# A nanobody against the strand and helix of the protease Prp

A tyrosine on a strand of Prp, the ribosomal processing cysteine protease from Eubacteriales, lay at the centre of this site, with two of the nanobody's loops converging on its ring. All structures and binding effects described here were predicted by computation, and none was measured in a laboratory.

Target sequence: MITIDIVRNKNNEIIGFTTSGHAYADEPGRDIVCAAVSMLTQTIVLGLYEVLEVKAAYSIKHGYLTCSIPEDISREKRQQVNILFETMVVGLKNIQENYCQYIDLHDKEV

Starting nanobody: QVQLQESGGGLVQPGGSLRLSCAASGFTFDDYNMSWVRQAPGEGREWVSYISYDGILRYYADSVKGRFTIARDNVKNTLYLLMDSLKSDDTAVYYCARIDDDREQFPGEVVPDVWGQGTQVTVSS

Predicted complex (target, then binder):
Amino acid sequence: MITIDIVRNKNNEIIGFTTSGHAYADEPGRDIVCAAVSMLTQTIVLGLYEVLEVKAAYSIKHGYLTCSIPEDISREKRQQVNILFETMVVGLKNIQENYCQYIDLHDKEV
Amino acid sequence: QVQLQESGGGLVQPGGSLRLSCAASGFTFDDYNMSWVRQAPGEGREWVSYISYDGILRYYADSVKGRFTIARDNVKNTLYLLMDSLKSDDTAVYYCARIDDDREQFPGEVVPDVWGQGTQVTVSS
Repeated sequence: MITIDIVRNKNNEIIGFTTSGHAYADEPGRDIVCAAVSMLTQTIVLGLYEVLEVKAAYSIKHGYLTCSIPEDISREKRQQVNILFETMVVGLKNIQENYCQYIDLHDKEV
Repeated sequence: QVQLQESGGGLVQPGGSLRLSCAASGFTFDDYNMSWVRQAPGEGREWVSYISYDGILRYYADSVKGRFTIARDNVKNTLYLLMDSLKSDDTAVYYCARIDDDREQFPGEVVPDVWGQGTQVTVSS
């Protein structure tokens, strides 16, 4: 089971996320889901640094990735980050729709 | 016994290239994020580059961005630093460093738990 927690501010803007859980290599369906989630979420972290030039605080190891951004970024950067993070959530929801027994996405309704 | 051993340093002219290697032993290499850190004569240690355990996340200090490339070979348990367009300011002892810290940090703020002995890079005409 991969658990994904989305963190939002008062304005419903994503300010960070955490993925946790291990894929068991002995089940092909789990390997595909782990790879999809890992690549999607890590691409977002790369996009923050390489495309938006936003320095994120993060920690990563096997079965764990957390990422957060400073609250003191410019409004322009905030809008760009919002697009990137919301795109990530769209992708995560799409993966969850096909693999619901492997993913627990916590992005609570406002 | 956990060990990191750097190699590949030497004397090179400005504009030249070097490849540093770091052989890791005594631990499961692909469980750990890794960094390169350098120390110029009479100065403190300066973070150079970071790579995640799986090689996907790679970060560089502004002073080396576009010139240096960090890489890892998890089959050979080896960390690399490919240095191009070397400048006199790159003269330093370069250290391979292992990271074992779960706290959220910016890439340049992570504190290594294991260090190598270093390899000297000298850029001089």

Numbering runs sequentially along each chain and follows no antibody scheme. That tyrosine, target Tyr58, belonged to a strand running from Ala57 to Lys61, beside a helix bearing Gln42, Leu46 and Tyr49. In the starting model the binder's CDR2 spanned helix and strand, CDR3 lay along the strand, and CDR1 reached target Ile60 and His62. Each round made its replacements in the incumbent, the best design up to that point.

## CDR1 and CDR2 across the strand and helix

In round 1, Asn33Ser in CDR1 ranked better and became the incumbent. The asparagine had hydrogen-bonded to the backbone of target Ile60, whereas the serine only grazed that residue. Nearby, binder Ile56 gained contact with target Ser38, and a backbone hydrogen bond to target Ser59 passed from binder Asp102 to Asp101. The smaller side chain may have let the loops settle differently.

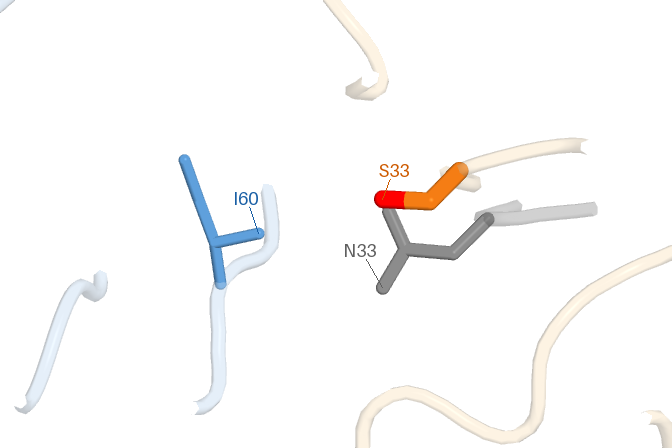
Asn33Ser beside target Ile60, with the old side chain in gray, the new one in orange and the target in blue. Dashes in these pictures mark polar contacts in a single prediction; a bond that most other predictions lack is treated as absent in the text.

Round 2, Tyr53Phe + Arg103Lys, was disfavored by the calculation. Phenylalanine in CDR2 lay against target Ile60, Lys61 and His62 just as tyrosine had, and lysine in CDR3 stayed as marginal to target Tyr58 and Ser59 as arginine. The contacts did not explain the decline.

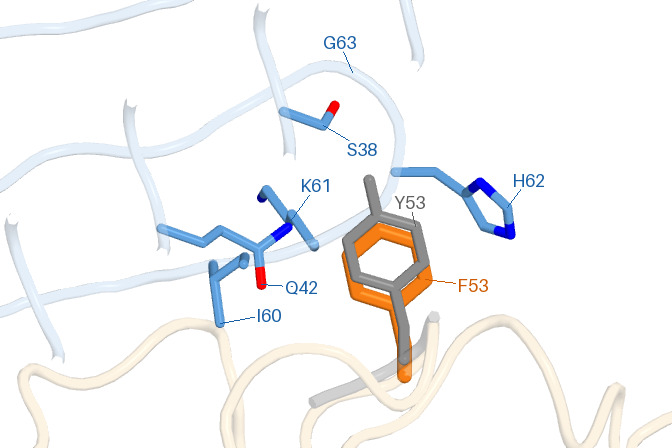
Tyr53Phe among target Ser38, Gln42, Ile60, Lys61 and His62.

Tyr53Phe + Leu57Val ranked far worse in round 3. Binder Leu57 had bridged helix and strand, touching target Val45, Leu46 and Tyr58, and the variant could not be placed reliably. Since the previous pair also contained Phe53 and cost less, suspicion fell on valine, which may be too short to reach across that hydrophobic patch.

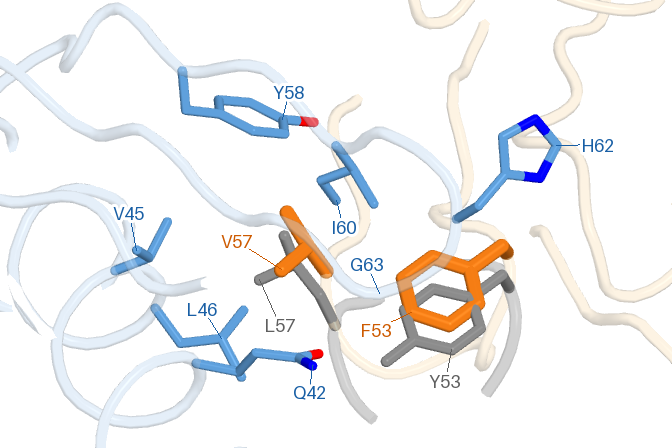
Tyr53Phe + Leu57Val with target Gln42, Val45, Leu46, Tyr58, Ile60 and His62.

With Arg58Ser in round 4, the modelled interface deteriorated sharply. Neither side chain at this CDR2 position did more than brush target Leu46, so direct contacts offered no explanation. Binder Ser52 did lose its contact with target Ile60, as did binder Leu57 with target Tyr58, suggesting that the arginine helped to position the loop.

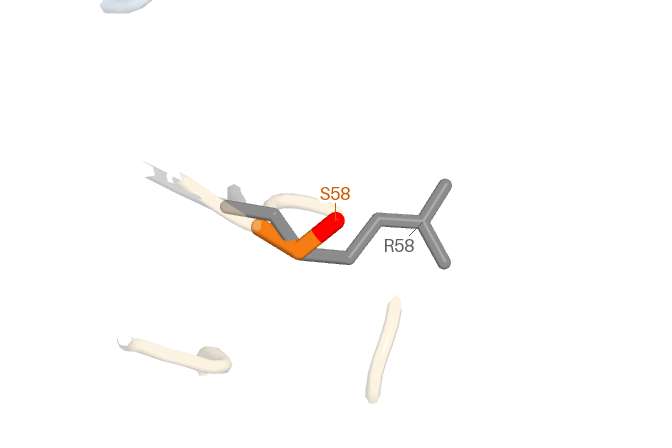
Arg58Ser, with no target residue near enough to be drawn.

## Around target Tyr58 and Lys61

The calculation favored Tyr50Phe + Asp54Gln in round 5, and both CDR2 replacements were carried forward alongside Ser33. Binder Phe50 kept the contact with target Tyr58 and added Ile60, a nonpolar neighbour suited to a ring without a hydroxyl. Binder Gln54 hydrogen-bonded to target Gln42, as the aspartate had. In CDR1, Ser33 now bonded to the backbone of target Ile60, and Asp31 made a main-chain hydrogen bond with target His62. This round alone could not apportion the gain.

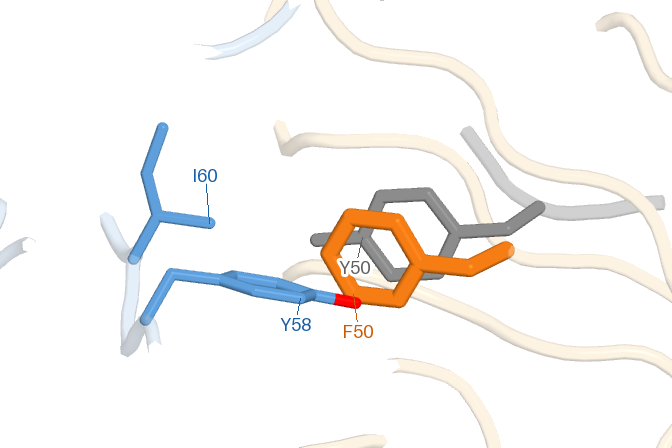
Tyr50Phe next to target Tyr58 and Ile60.

Round 6 tried Gln105Tyr in CDR3, which ranked about the same and left the incumbent in place. The hydrogen bond from this position to target Tyr58 joined the two backbones and survived the change of side chain. The new ring rested against target Tyr58 and Ser59, but binder Asp102 and Glu104 lost hydrogen bonds to target Ser59 and Cys67 respectively, perhaps cancelling any benefit.

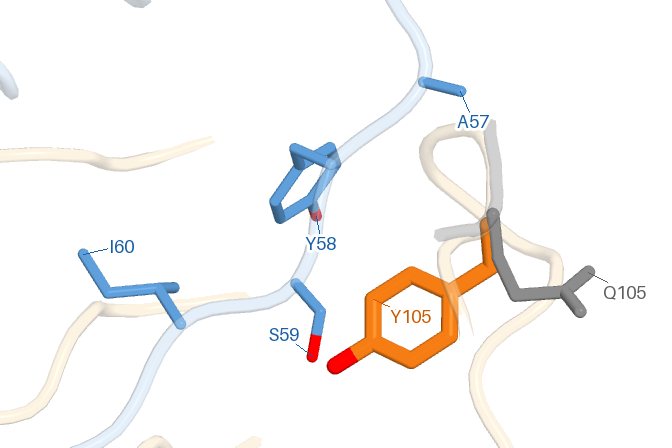
Gln105Tyr alongside target Ala57, Tyr58, Ser59 and Ile60.

Asp102Ile, in round 7, was strongly disfavored. This CDR3 aspartate had formed a salt bridge with target Lys61, leaned on Tyr64 and bonded through its own backbone to Ser59. No dependable pose emerged for the variant. Isoleucine cannot pair with a lysine's charge, which is a plausible reason for the drop.

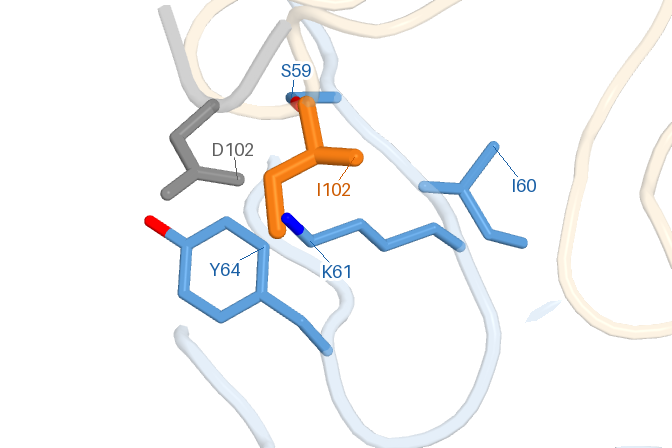
Asp102Ile, with the variant laid onto the earlier design's pose beside target Ser59, Ile60, Lys61 and Tyr64.

In round 8 the reversion Phe50Tyr ranked worse. The tyrosine still met target Tyr58 but no longer Ile60, and the hydrogen bonds from binder Ser33 to target Ile60 and from binder Tyr53 to target Ser38 disappeared. Because Gln54 remained in the binder, this comparison isolated position 50 and showed that the hydroxyl carried a predicted cost there.

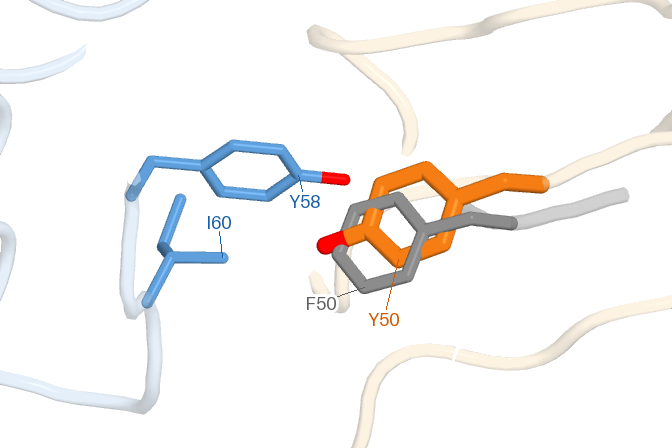
Phe50Tyr with target Tyr58 and Ile60.

Round 9 combined Ser33Asn + Asp101Glu, and the modelled interface deteriorated greatly. Binder Asn33 preserved the bond to the backbone of target Ile60, while the longer Glu101 in CDR3 bonded to target Ser59 and reached Lys61. Binder Asp102 took up new contacts with target Tyr58 and Ile60, and binder Phe50 lost both. The loops seemed to have shifted along the strand, though neither replacement could be blamed alone.

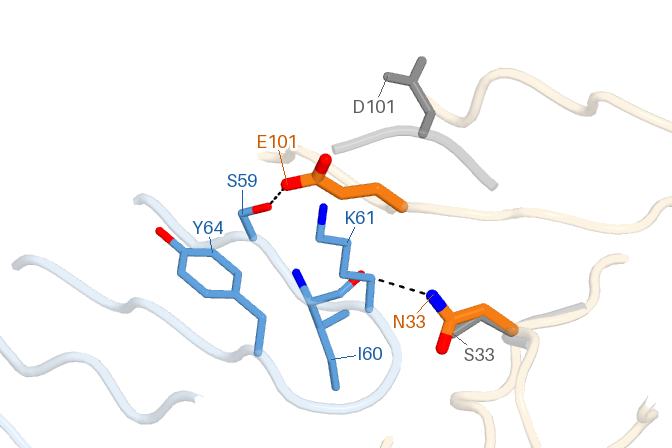
Ser33Asn + Asp101Glu, with the old binder laid onto the new pose near target Ser59, Ile60, Lys61 and Tyr64.

## CDR3 at target Thr66 and Ser68

Tyr53Leu + Glu104Val ranked far worse in round 10. Binder Glu104 had lain across target Ala57, Tyr58 and Thr66 while hydrogen-bonding to Thr66, Ser68 and the backbone of Cys67. Valine, short and nonpolar, made none of those bonds and only skimmed the strand. Binder Leu53 retained the contacts with target Ile60, Lys61 and His62 but lacked the tyrosine's bond to Ser38, so both replacements removed polar interactions.

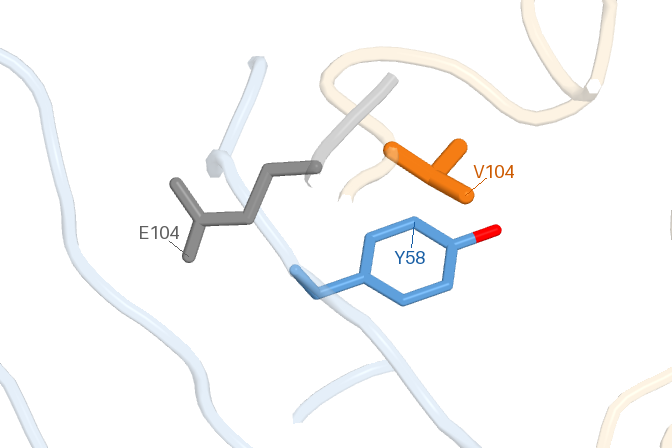
Glu104Val near target Tyr58, with the old binder laid onto the new pose.

In round 11, Phe50Tyr + Glu104Thr was heavily disfavored too. Despite its hydroxyl, threonine reproduced none of the glutamate's hydrogen bonds, and binder Tyr50 hardly reached target Tyr58 or Ile60. Phe50Tyr alone had cost less, so position 104 probably needed the length and carboxylate of glutamate, with polarity alone being insufficient.

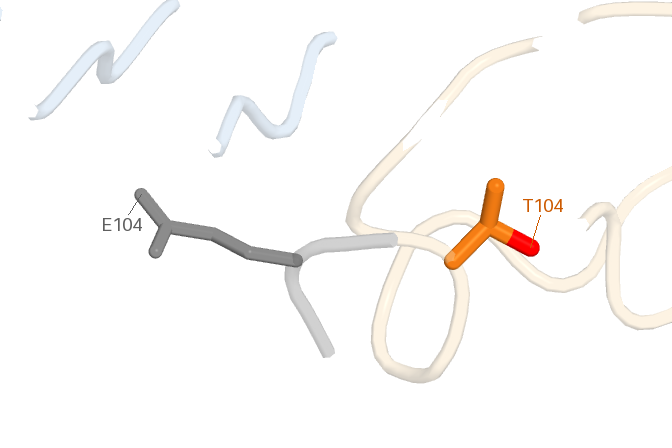
Glu104Thr, with the old binder laid onto the new pose and no target residue close enough to be drawn.

## Between target Gln42 and His62

Round 12 introduced Ser52Glu in CDR2, which ranked far worse. The serine had hydrogen-bonded to target Gln42 on the helix while touching Ile60 on the strand. The variant's placement was too uncertain to read contacts from, but a long, charged side chain probably did not fit between those neighbours.

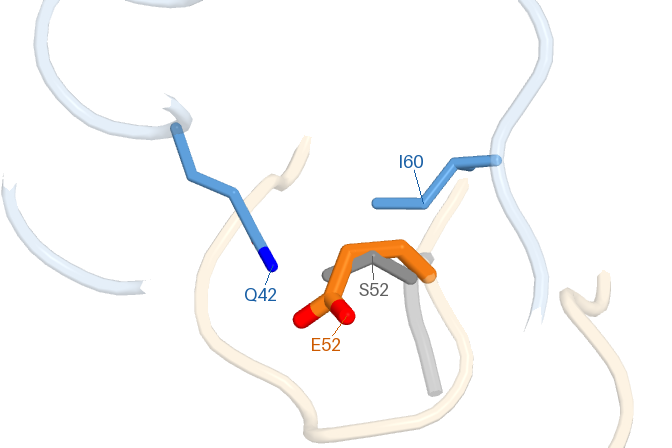
Ser52Glu with target Gln42 and Ile60.

The calculation disfavored Tyr53His + Arg58Ile in round 13. Histidine covered target Ile60, Lys61 and His62 without making the tyrosine's bond to Ser38, and isoleucine remained at the fringe of target Leu46. The salt bridge from binder Asp100 to target Lys61 was also lost. Either replacement could have been responsible, although the penalty was milder than for Arg58Ser, so losing the binder's arginine was not always equally costly.

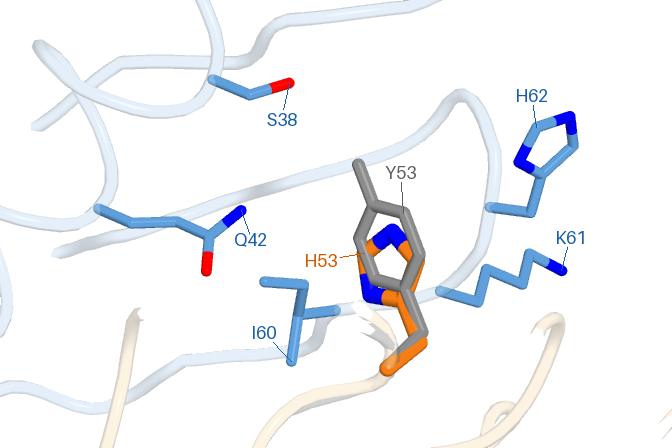
Tyr53His amid target Ser38, Gln42, Ile60, Lys61 and His62.

With Phe50Tyr + Tyr53Leu in round 14, the modelled interface deteriorated. Binder Tyr50 again gave up target Ile60, while Leu53 kept target Ile60 and Lys61 but lost His62 and the bond to Ser38. Since Phe50Tyr was already unfavorable by itself, the pair said little about the leucine.

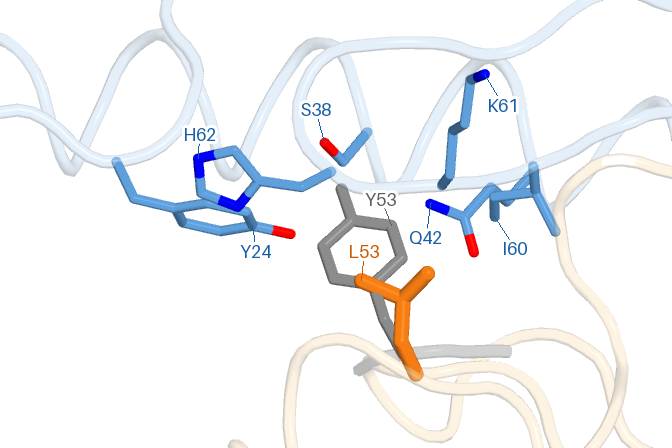
Tyr53Leu with target Tyr24, Ser38, Gln42, Ile60, Lys61 and His62.

Round 15 tested Tyr53Leu alone, and it ranked worse. Leucine held the contacts with target Ile60, Lys61 and His62 but could not bond to Ser38. In CDR1, Asp31 and Ser33 lost their hydrogen bonds to target His62 and Ile60, suggesting that the tyrosine also steadied the adjacent loop. The decline was smaller than in round 10, which implicated Glu104Val in that larger loss.

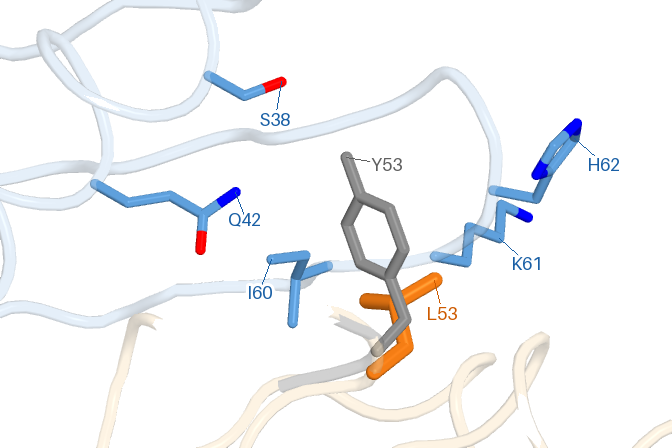
Tyr53Leu surrounded by target Ser38, Gln42, Ile60, Lys61 and His62.

Ser52Val + Ile56Gln was strongly disfavored in round 16. Binder Ser52 had bonded to target Gln42, and binder Ile56 had rested on target Met39 and Gln42. The variant yielded no trustworthy arrangement of the two chains. Valine removed a hydroxyl and added bulk, while glutamine put a polar group where a hydrophobic one had met the helix, and either might have done the damage.

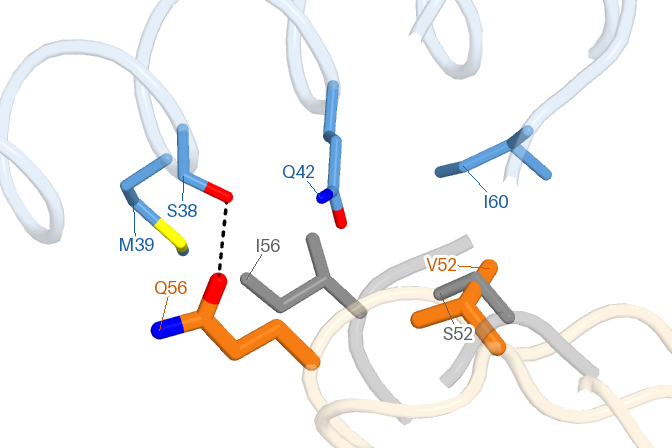
Ser52Val + Ile56Gln beside target Ser38, Met39, Gln42 and Ile60.

## The flanks at target His62 and Tyr49

In round 17, Asp30Arg + Ser33Gly in CDR1 ranked worse. Binder Asp30 had only brushed target His62, and neither new residue kept a steady contact with the target. The serine's bond to the backbone of target Ile60 was gone. Glycine may have been too small or too flexible here, though an effect of the charge reversal could not be excluded.

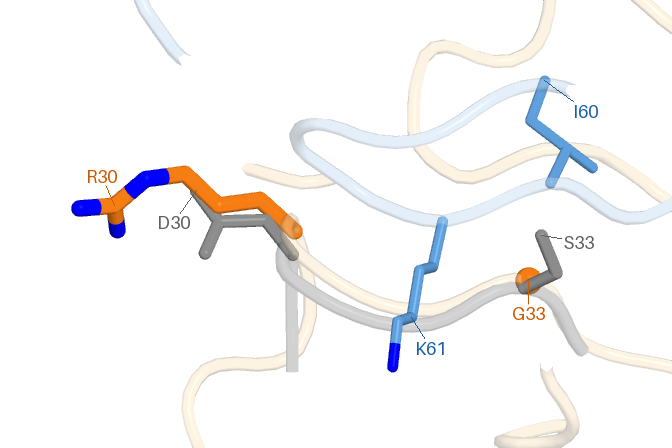
Asp30Arg + Ser33Gly near target Ile60 and Lys61.

Round 18 brought Tyr59Asn + Gln105Tyr, and the modelled interface improved, making this variant the incumbent. In CDR2, Asn59 stayed against target Tyr49 and exchanged the old ring contact with target Tyr58 for a hydrogen bond. Binder Tyr105 kept the main-chain bond to that same tyrosine, and the backbone of binder Asp102 switched partners from target Ser59 to Tyr64. Gln105Tyr alone had been neutral, so the gain probably came from Asn59, either by itself or together with Tyr105.

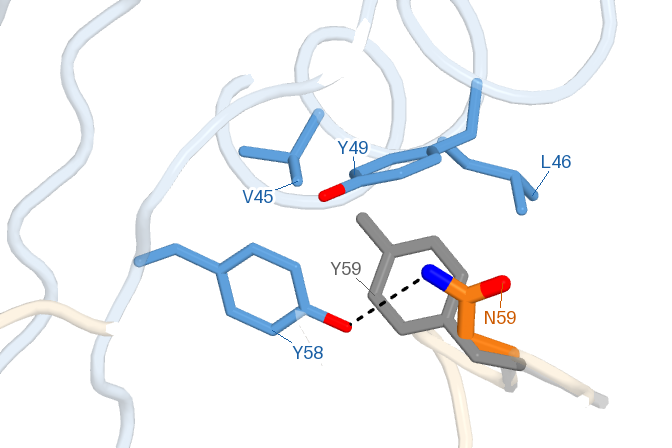
Tyr59Asn with target Val45, Leu46, Tyr49 and Tyr58.

## The whole interface

The best design overall was that of round 18. It carried Asn33Ser + Tyr50Phe + Asp54Gln + Tyr59Asn + Gln105Tyr, ranked far better than the start, and had a confidently predicted interface.

Final nanobody: QVQLQESGGGLVQPGGSLRLSCAASGFTFDDYSMSWVRQAPGEGREWVSFISYQGILRNYADSVKGRFTIARDNVKNTLYLLMDSLKSDDTAVYYCARIDDDREYFPGEVVPDVWGQGTQVTVSS

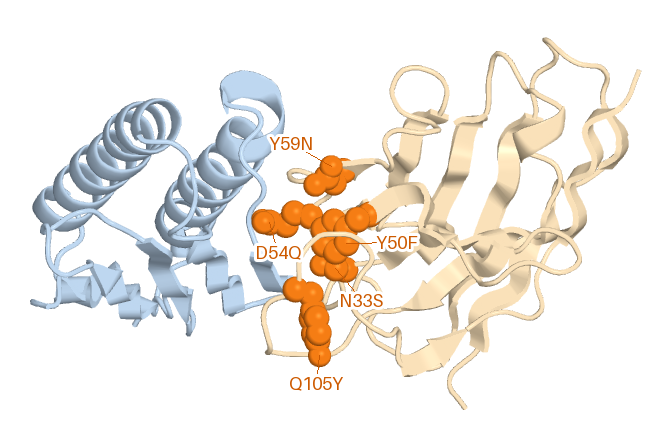
The final complex, with the target in pale blue, the binder in pale orange and the side chains that differ from the start as orange spheres.

The predictions favored a binder with a hydrophobic centre bordered by hydrogen bonds. In CDR2 that meant phenylalanine at 50 over target Tyr58 and Ile60, leucine at 57 against target Val45, Leu46 and Tyr58, and tyrosine at 53 along target Ile60 to His62. Around these, the calculation preferred small serines at binder positions 33 and 52, bonding to the target's Ile60 backbone and to Gln42. The binder's amides Gln54 and Asn59 bonded to target Gln42 and Tyr58, although each entered only as part of a pair.

In CDR3, the favored pattern was an aspartate at 102 facing target Lys61 and a glutamate at 104 reaching target Thr66 and Ser68. Binder position 105 bonded through its backbone and accepted either glutamine or tyrosine.

The predictions argued against a ring hydroxyl at binder position 50, larger side chains at 52, leucine at 53, serine in place of Arg58, and a hydrophobic residue at 102. On the less direct evidence of paired replacements, they also disfavored shortening the binder's Leu57 or Glu104.